Designing a nanobody against a Streptomyces immunity protein

The target was a contact-dependent growth inhibition system immunity protein from Streptomyces, or possibly one domain of it.

Target sequence: MRVPLGELSAADLRTLLSRQVALPYVLPFAVRLLIEEPLLDACFYEGDLLLAAVNAPASAWALLPEPGARLRAVITTLPEAMVAGLTRGAAEDLARFVARPEMLR

Starting nanobody (VHH): QVQLVESGGGLVQAGGSLRLSCAASGFTVSSRSMRWYRQAPGKEREWVAAILSISGKTYYADSVKGRFTISRDNAKNTVYLQMNSLKPEDTAVYYCNVLIVDEGPPPENYWGQGTQVTVSA

Backbone model:
């Protein structure tokens, strides 16, 4: 019997992302949460799930053009003021992710 | 179909208060992050406030923090912006906004028609 990935908590997703486990299956579920709660504090700090997702390898995102496009849309609508309260380097990580849509195809 | 209708704008003296409303249809406000923007004459549209869908956590632009409050009434499917201690620089058209991201169609931003707020000195 297999437990569906949709039953994983935000903290579980953050942990799997940081360990780079099952990324093609984990990233879509992380994106679904981030659409509704882009700055979710899953484990440690506000935005930790978002940053773990955008820092996943480009090779994993290349398998996921639609989830990638959805996350890009979420990020491009985040006001700079909301991002400014996140960890140092967050804005650069988000910008790098948004700038790569052609590489993800 | 998604629709946002703002109301509650008007003319108010500096130091006064207004409450703006954004009535939503075609989606449930509790399921989506909702935002307020404003646009002053000759300026680019700027973000004012946001309320996140599930948590209800709120965020504000520095220029309005401590003076404005975003909230929602899920039963009325309505988002509010309570504006206190208004200043002439708050004069703008205020817009409600939602980004709809679903499986299938491309992500799309929806905007209301806007409501004018004018703050006299």
């Amino acid at each position: 019997m297999r437990v569906p990935l949709g039953e994983l908590s935000a903290a579980d997703l953050r942990t799997l992302l940081s360990r780079q486990v099952a990324l093609p299956y984990v990233l879509p579920f992380a994106v679904r949460l981030l659409i509704e709660e882009p700055l979710l504090d899953a484990c440690f700090y506000e935005g930790d799930l978002l940053l773990a997702a955008v820092n996943a390898p480009a090779s994993a995102w290349a398998l996921l053009p639609e989830p990638g496009a959805r996350l890009r849309a979420v990020i491009t609508t985040l006001p700079e003021a909301m991002v400014a309260g996140l960890t140092r380097g967050a804005a650069e990580d988000l910008a790098r992710f948004v700038a790569r849509p052609e590489m993800l195809r | 179909q998604v629709q946002l209708v703002e109301s509650g704008g008007g003319l108010v003296q500096a130091g006064g208060s207004l409450r703006l409303s954004c009535a939503a249809s075609g989606f449930t406000v509790s399921s989506r992050s909702m935002r307020w923007y404003r646009q002053a004459p000759g300026k680019e549209r700027e973000w004012v406030a946001a309320i996140l869908s599930i948590s209800g956590k709120t965020y504000y632009a520095d220029s309005v923090k401590g003076r404005f409050t975003i909230s929602r009434d899920n039963a009325k499917n309505t988002v509010y912006l309570q504006m206190n201690s208004l200043k002439p620089e708050d004069t703008a058209v205020y817009y409600c906004n939602v980004l709809i991201v679903d499986e299938g169609p491309p992500p799309e931003n929806y905007w209301g028609q806007g409501t004018q707020v004018t703050v006299s000195a």

The site combined acidic residues (Glu36, Glu37, Glu46), a nonpolar patch (Pro38, Leu39, Met82), and a helical face running from Arg70 to Thr77 beside Ile35. The starting binder met the first two mainly through its CDR2 loop and the third through CDR3. Numbering is sequential along each chain and follows no antibody scheme. All structures and outcomes were computed predictions, not measurements. Each design was built on the best one so far, the incumbent, and compared with it.

1. L52D/V101I came out far behind in the prediction, so the starting design stayed. In CDR2, Leu52 had rested against target Glu37 and Pro38, while Val101 in CDR3 had touched target Ile35 and Arg70. The mutant could not be placed reliably. A carboxylate beside target Glu37 may have been repelled, but the two mutations were not separated.

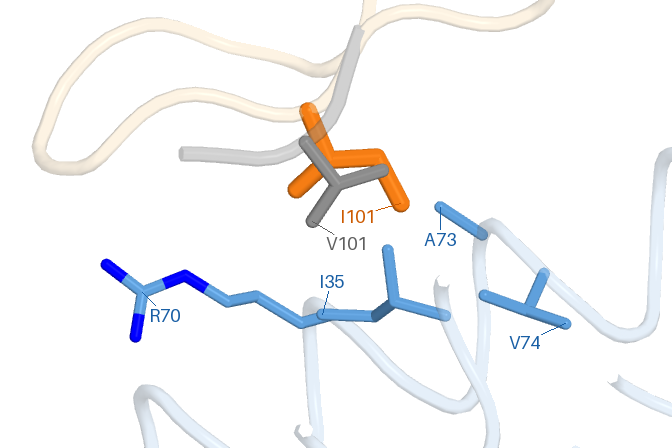
V101I is shown with the old side chain in gray, the new one in orange, and target Ile35, Arg70, Ala73 and Val74 in blue. Each close-up shows one of several predicted models, with close polar atoms joined by dashes; the text follows the consensus of the predictions, so the two can differ.

2. With L52F/S53A/I54R, all in CDR2, the modelled interface improved, and this design became the incumbent. Phe52 kept leucine's contacts and also reached target Leu39 and Met82. Arg54 formed a salt bridge with target Glu36, which Ala53 only grazed, while backbone hydrogen bonds from binder positions 54 and 55 to target Glu37 disappeared. Wider nonpolar coverage and complementary charge could both have helped.

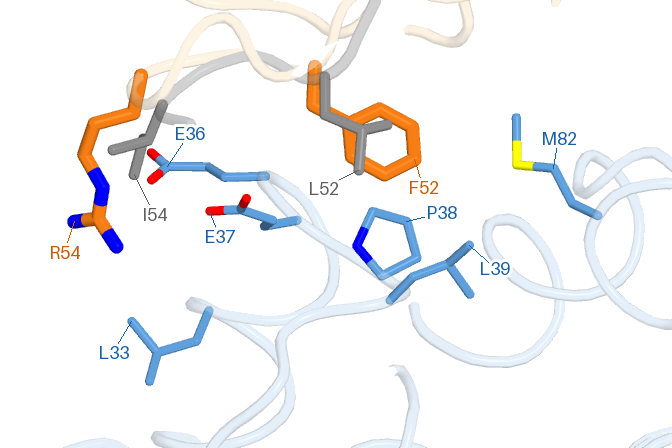
L52F and I54R are shown among target Leu33, Glu36, Glu37, Pro38, Leu39 and Met82.

3. V101F scored far below the incumbent and was dropped. Like valine, this CDR3 phenylalanine touched target Ile35 and Arg70, and it added Ala73, Val74 and a backbone hydrogen bond to Arg70. These extra contacts did not explain the loss, although the bulky ring may have strained the loop's fit against the helix.

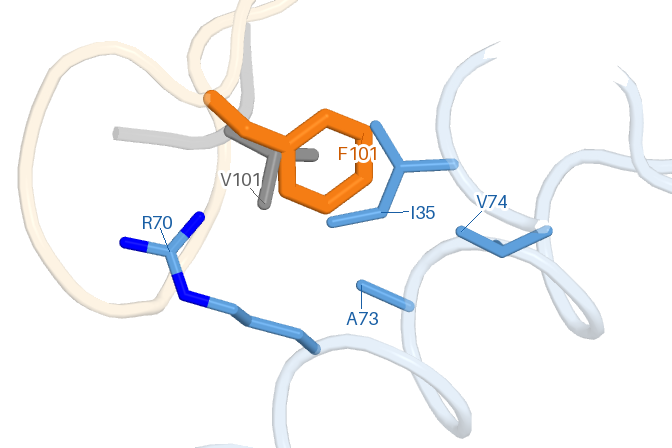
V101F is shown beside target Ile35, Arg70, Ala73 and Val74.

4. P105G underperformed in silico and was not kept. Neither proline nor glycine made a lasting target contact from this CDR3 position. Proline restricts the backbone whereas glycine frees it, so the mutation may have loosened a useful loop shape.

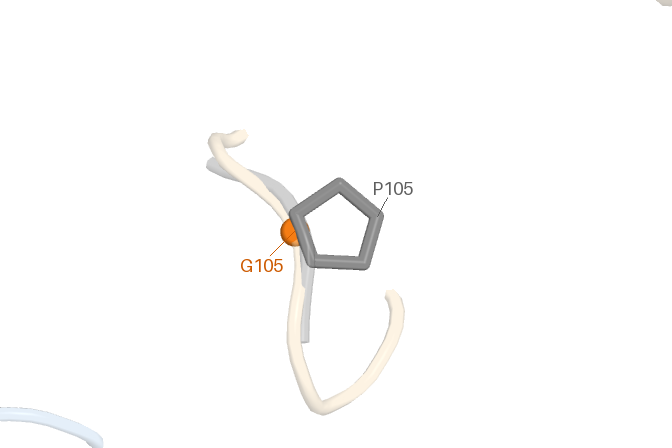
P105G is shown with no target residue near enough to draw.

5. Under L99F/V101F/P107F, the modelled interface deteriorated sharply, and the incumbent stood. In CDR3, Phe99 lost leucine's contact with target Val74, Phe101 exchanged target Arg70 for Ala73 and Val74, and Phe107 added target Ala69. Binder Arg54 also stopped packing against target Glu36. Three rings may have crowded the helix, though V101F alone had already caused a large loss.

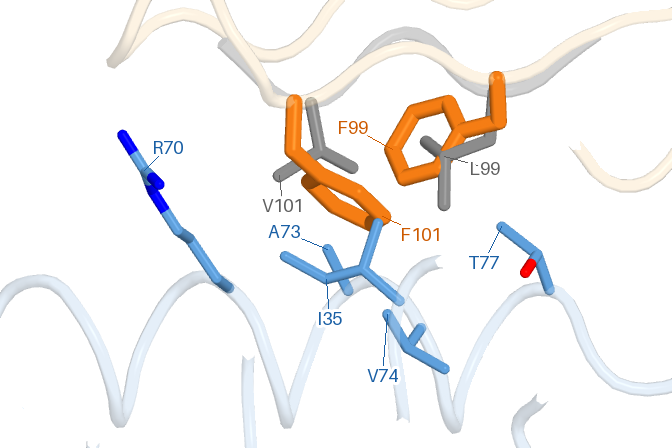
V101F and L99F are shown with target Ile35, Arg70, Ala73, Val74 and Thr77.

6. V101F/P106G fell far behind in the prediction and was discarded. Phe101 again reached target Val74, but binder Leu99 lost target Ala73. Position 106 in CDR3 had no persistent contact before or after, and any cost of the glycine could not be separated from that of the ring.

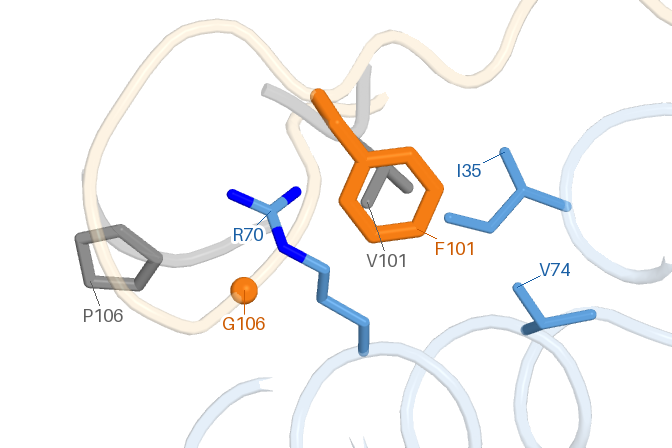
V101F and P106G are shown with target Ile35, Arg70 and Val74.

7. D102F/G104D, in CDR3, underperformed heavily in silico, leaving the incumbent in place. Asp102 had made a backbone hydrogen bond to target Arg70, which Phe102 merely brushed. Gly104 had skimmed target Glu66 and Arg70, whereas Asp104 found no stable partner. New backbone hydrogen bonds, from binder Ser55 to target Glu37 and binder Glu103 to target Arg70, did not compensate. Moving the charge or losing glycine's flexibility may have disturbed the loop.

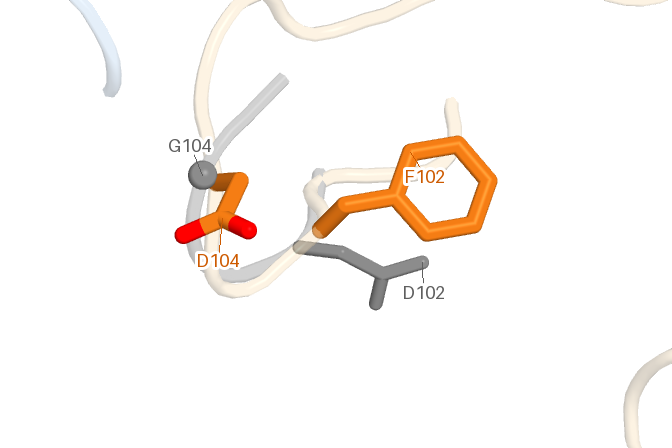
D102F and G104D are shown with no target residue within drawing range.

8. Y59G scored far below the incumbent and was rejected. This CDR2 tyrosine had laid its ring against target Leu39 and Met82 and hydrogen-bonded to Glu46. With glycine, no dependable binding arrangement emerged. Tyrosine probably served as an anchor, its ring and hydroxyl suiting a spot where nonpolar and acidic surfaces met.

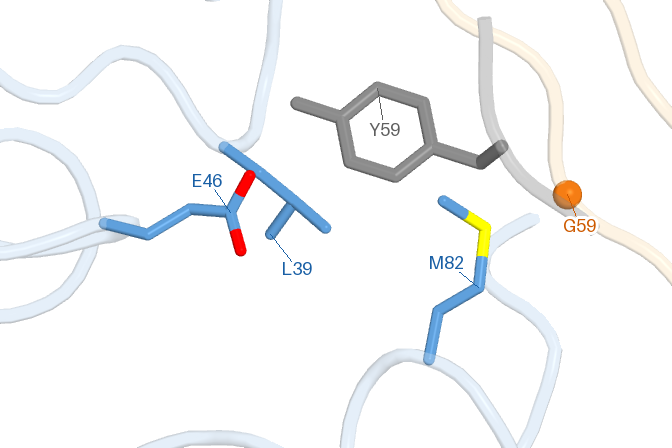
Y59G is shown facing target Leu39, Glu46 and Met82.

9. K57R/D102W came out far behind in the prediction, and neither mutation was retained. Lys57 in CDR2 had formed a salt bridge with target Glu46, and the backbone of binder Asp102 had bonded to target Arg70. The mutant's placement was too uncertain to assign contacts. Arginine preserved the charge, making tryptophan the more drastic change, but either could have been responsible.

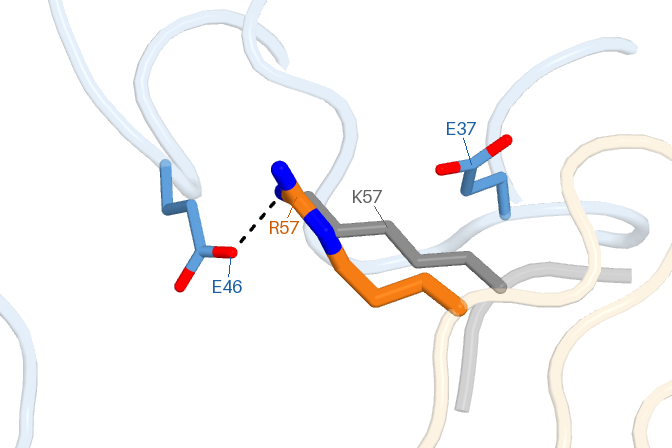
K57R is shown near target Glu37 and Glu46.

10. S33N/V101I outperformed the incumbent in silico and replaced it. In CDR1, Ser33 had hydrogen-bonded to the backbone of target Glu36; Asn33 bonded to that of target Ile35 instead and leaned on Glu36. Ile101 retained valine's contacts with target Ile35 and Arg70. Neither mutation could be credited alone, but isoleucine's acceptability here pointed to L52D as the likelier problem in design 1.

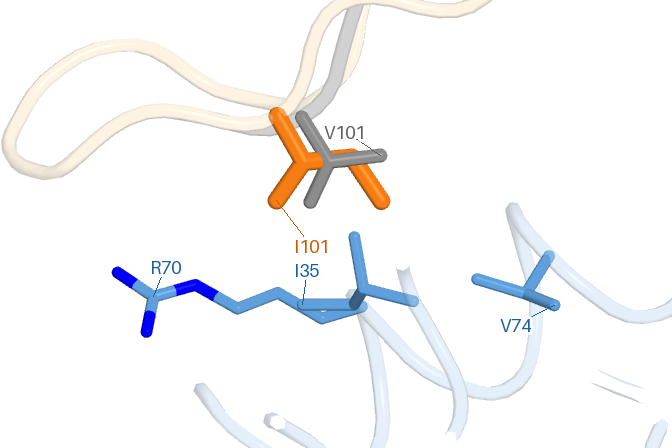
V101I is shown against target Ile35, Arg70 and Val74.

11. With P105G/P107F, the modelled interface deteriorated, and the pair was dropped. Phe107 added target Ala69 to proline's contacts with Arg70 and Ala73, while Gly105 remained unengaged. Binder Ile101 gained target Ala73 and Val74, and the backbone of binder Gly104 bonded to target Glu66. Removing two CDR3 prolines may have cost more in rigidity than these contacts returned, consistent with design 4.

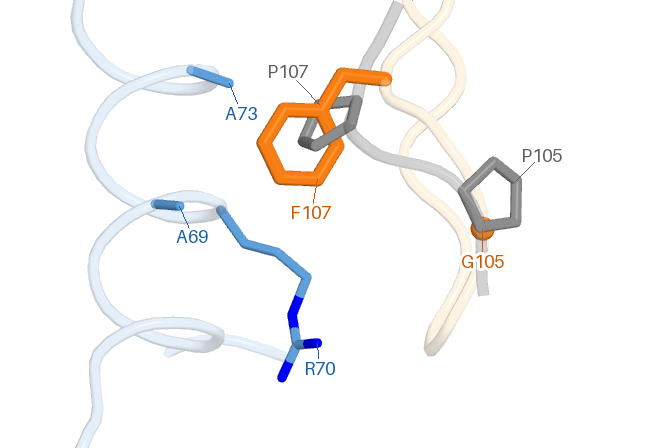
P107F and P105G are shown with target Ala69, Arg70 and Ala73.

12. I101F/P105G/P107F scored far below the incumbent, which stayed. Phe101 added target Val74, Gly105 grazed target Arg70, and Phe107 kept only target Ala73. Binder Leu99 lost that alanine, while binder Arg35 gained a hydrogen bond to target Thr77. Only I101F distinguished this design from the previous one, suggesting that the ring deepened the loss.

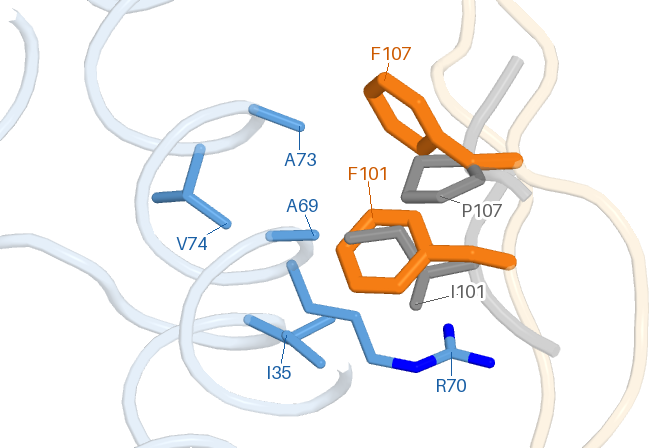
I101F and P107F are shown among target Ile35, Ala69, Arg70, Ala73 and Val74.

13. I101F alone underperformed in silico and was set aside. The ring kept target Ile35 and Arg70 and added Val74, while the backbones of binder Ser55 and Asp102 gained hydrogen bonds to target Glu37 and Arg70, respectively. Despite its extra contacts, phenylalanine had now lost to both valine and isoleucine, implying a preference for a smaller, branched side chain.

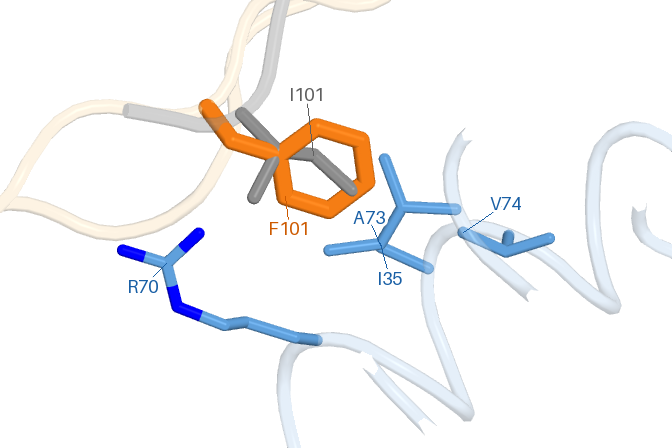
I101F is shown next to target Ile35, Arg70, Ala73 and Val74.

14. The CDR2 reversion F52L came out behind in the prediction, so Phe52 remained. Leucine still touched target Glu37 and Pro38 but fell short of Leu39 and Met82. A new hydrogen bond from binder Asn33 to the backbone of target Glu36 did not make up the difference. This isolated a benefit of Phe52, probably its coverage of the nonpolar patch.

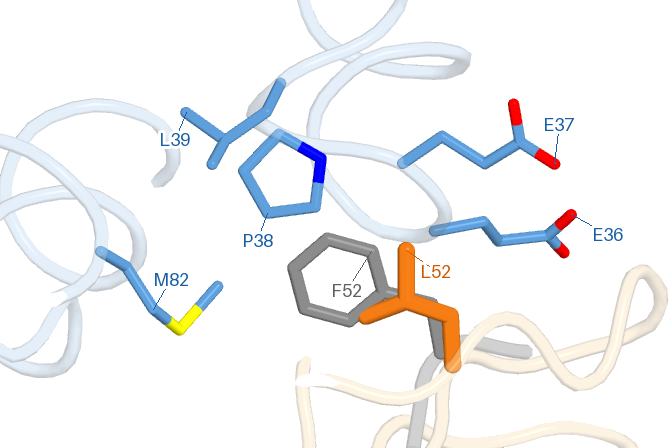
F52L is shown with target Glu36, Glu37, Pro38, Leu39 and Met82.

15. N33P scored above the incumbent and was carried forward. Proline gave up the hydrogen bond to the backbone of target Ile35, kept contact with Glu36 and added Pro38. Binder Arg32 now rested on target Ile35, and binder Asn109 hydrogen-bonded to target Thr77. A compact ring that stiffened CDR1 may have been worth more than the lost bond.

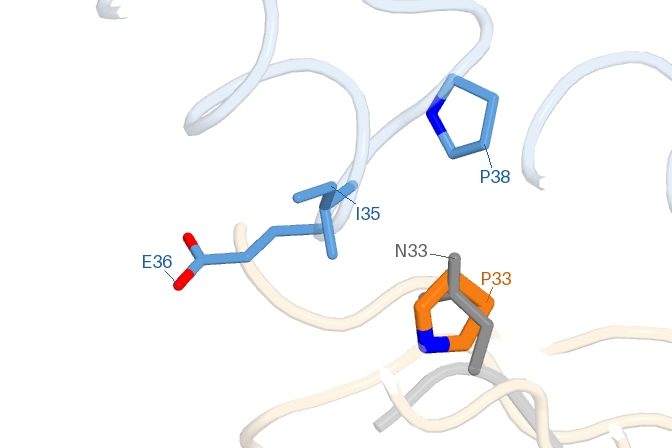
N33P is shown beside target Ile35, Glu36 and Pro38.

16. F52W/L99W came out about level in the prediction, and the incumbent was kept. Trp52 in CDR2 touched the same target residues as phenylalanine, while Trp99 in CDR3 held target Thr77 but lost Ala73 and Val74. Among other shifts, binder Pro33 traded target Pro38 for Ile35, and binder Arg35 gained a hydrogen bond to target Thr77. The larger rings may each have been neutral, or their effects may have cancelled.

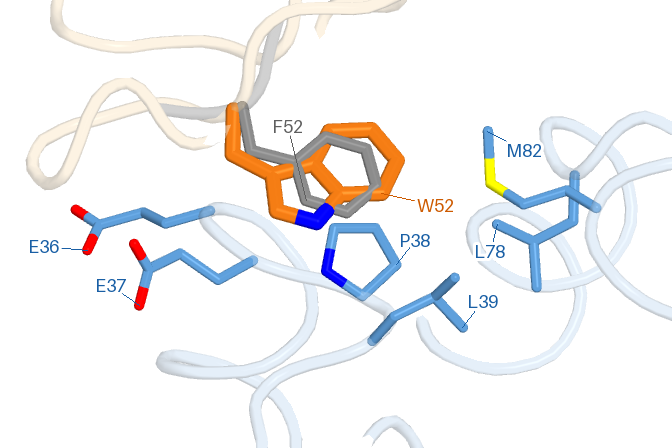
F52W is shown among target Glu36, Glu37, Pro38, Leu39, Leu78 and Met82.

The overall best was design 15, carrying S33P/L52F/S53A/I54R/V101I. It came out far ahead of the starting nanobody, with a confidently predicted interface.

Final sequence: QVQLVESGGGLVQAGGSLRLSCAASGFTVSSRPMRWYRQAPGKEREWVAAIFARSGKTYYADSVKGRFTISRDNAKNTVYLQMNSLKPEDTAVYYCNVLIIDEGPPPENYWGQGTQVTVSA

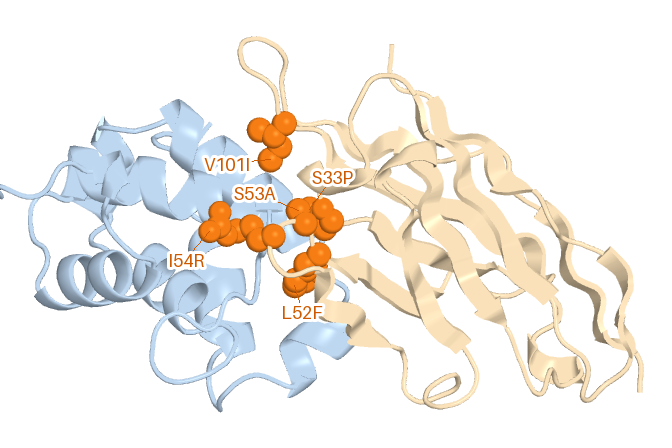
The whole final complex is shown with the target in pale blue, the binder in pale orange, and side chains that differ from the start as orange spheres.

Against this target, the predictions favored aromatic side chains over the nonpolar patch. Binder Phe52 and Tyr59, each supported by a single mutation, covered target Leu39 and Met82, while framework Trp47 lay against target Pro79, Ala81 and Met82. Positive and polar groups met the acids, pairing binder Arg54, Ser55 and Lys57 with target Glu36, Glu37 and Glu46, respectively, although none was tested alone. At binder position 33, proline was preferred to asparagine.

Along the helical face, the favored design used aliphatic Leu99, Ile101 and Pro107, with Pro105 probably holding the loop's shape. The predictions argued against phenylalanine at binder position 101 and glycine at 59 or 105. Less certainly, because these came in pairs, they also disfavored aspartate at 52 and large aromatics at 102. Added contacts, especially from rings in CDR3, did not reliably mean a better modelled interface.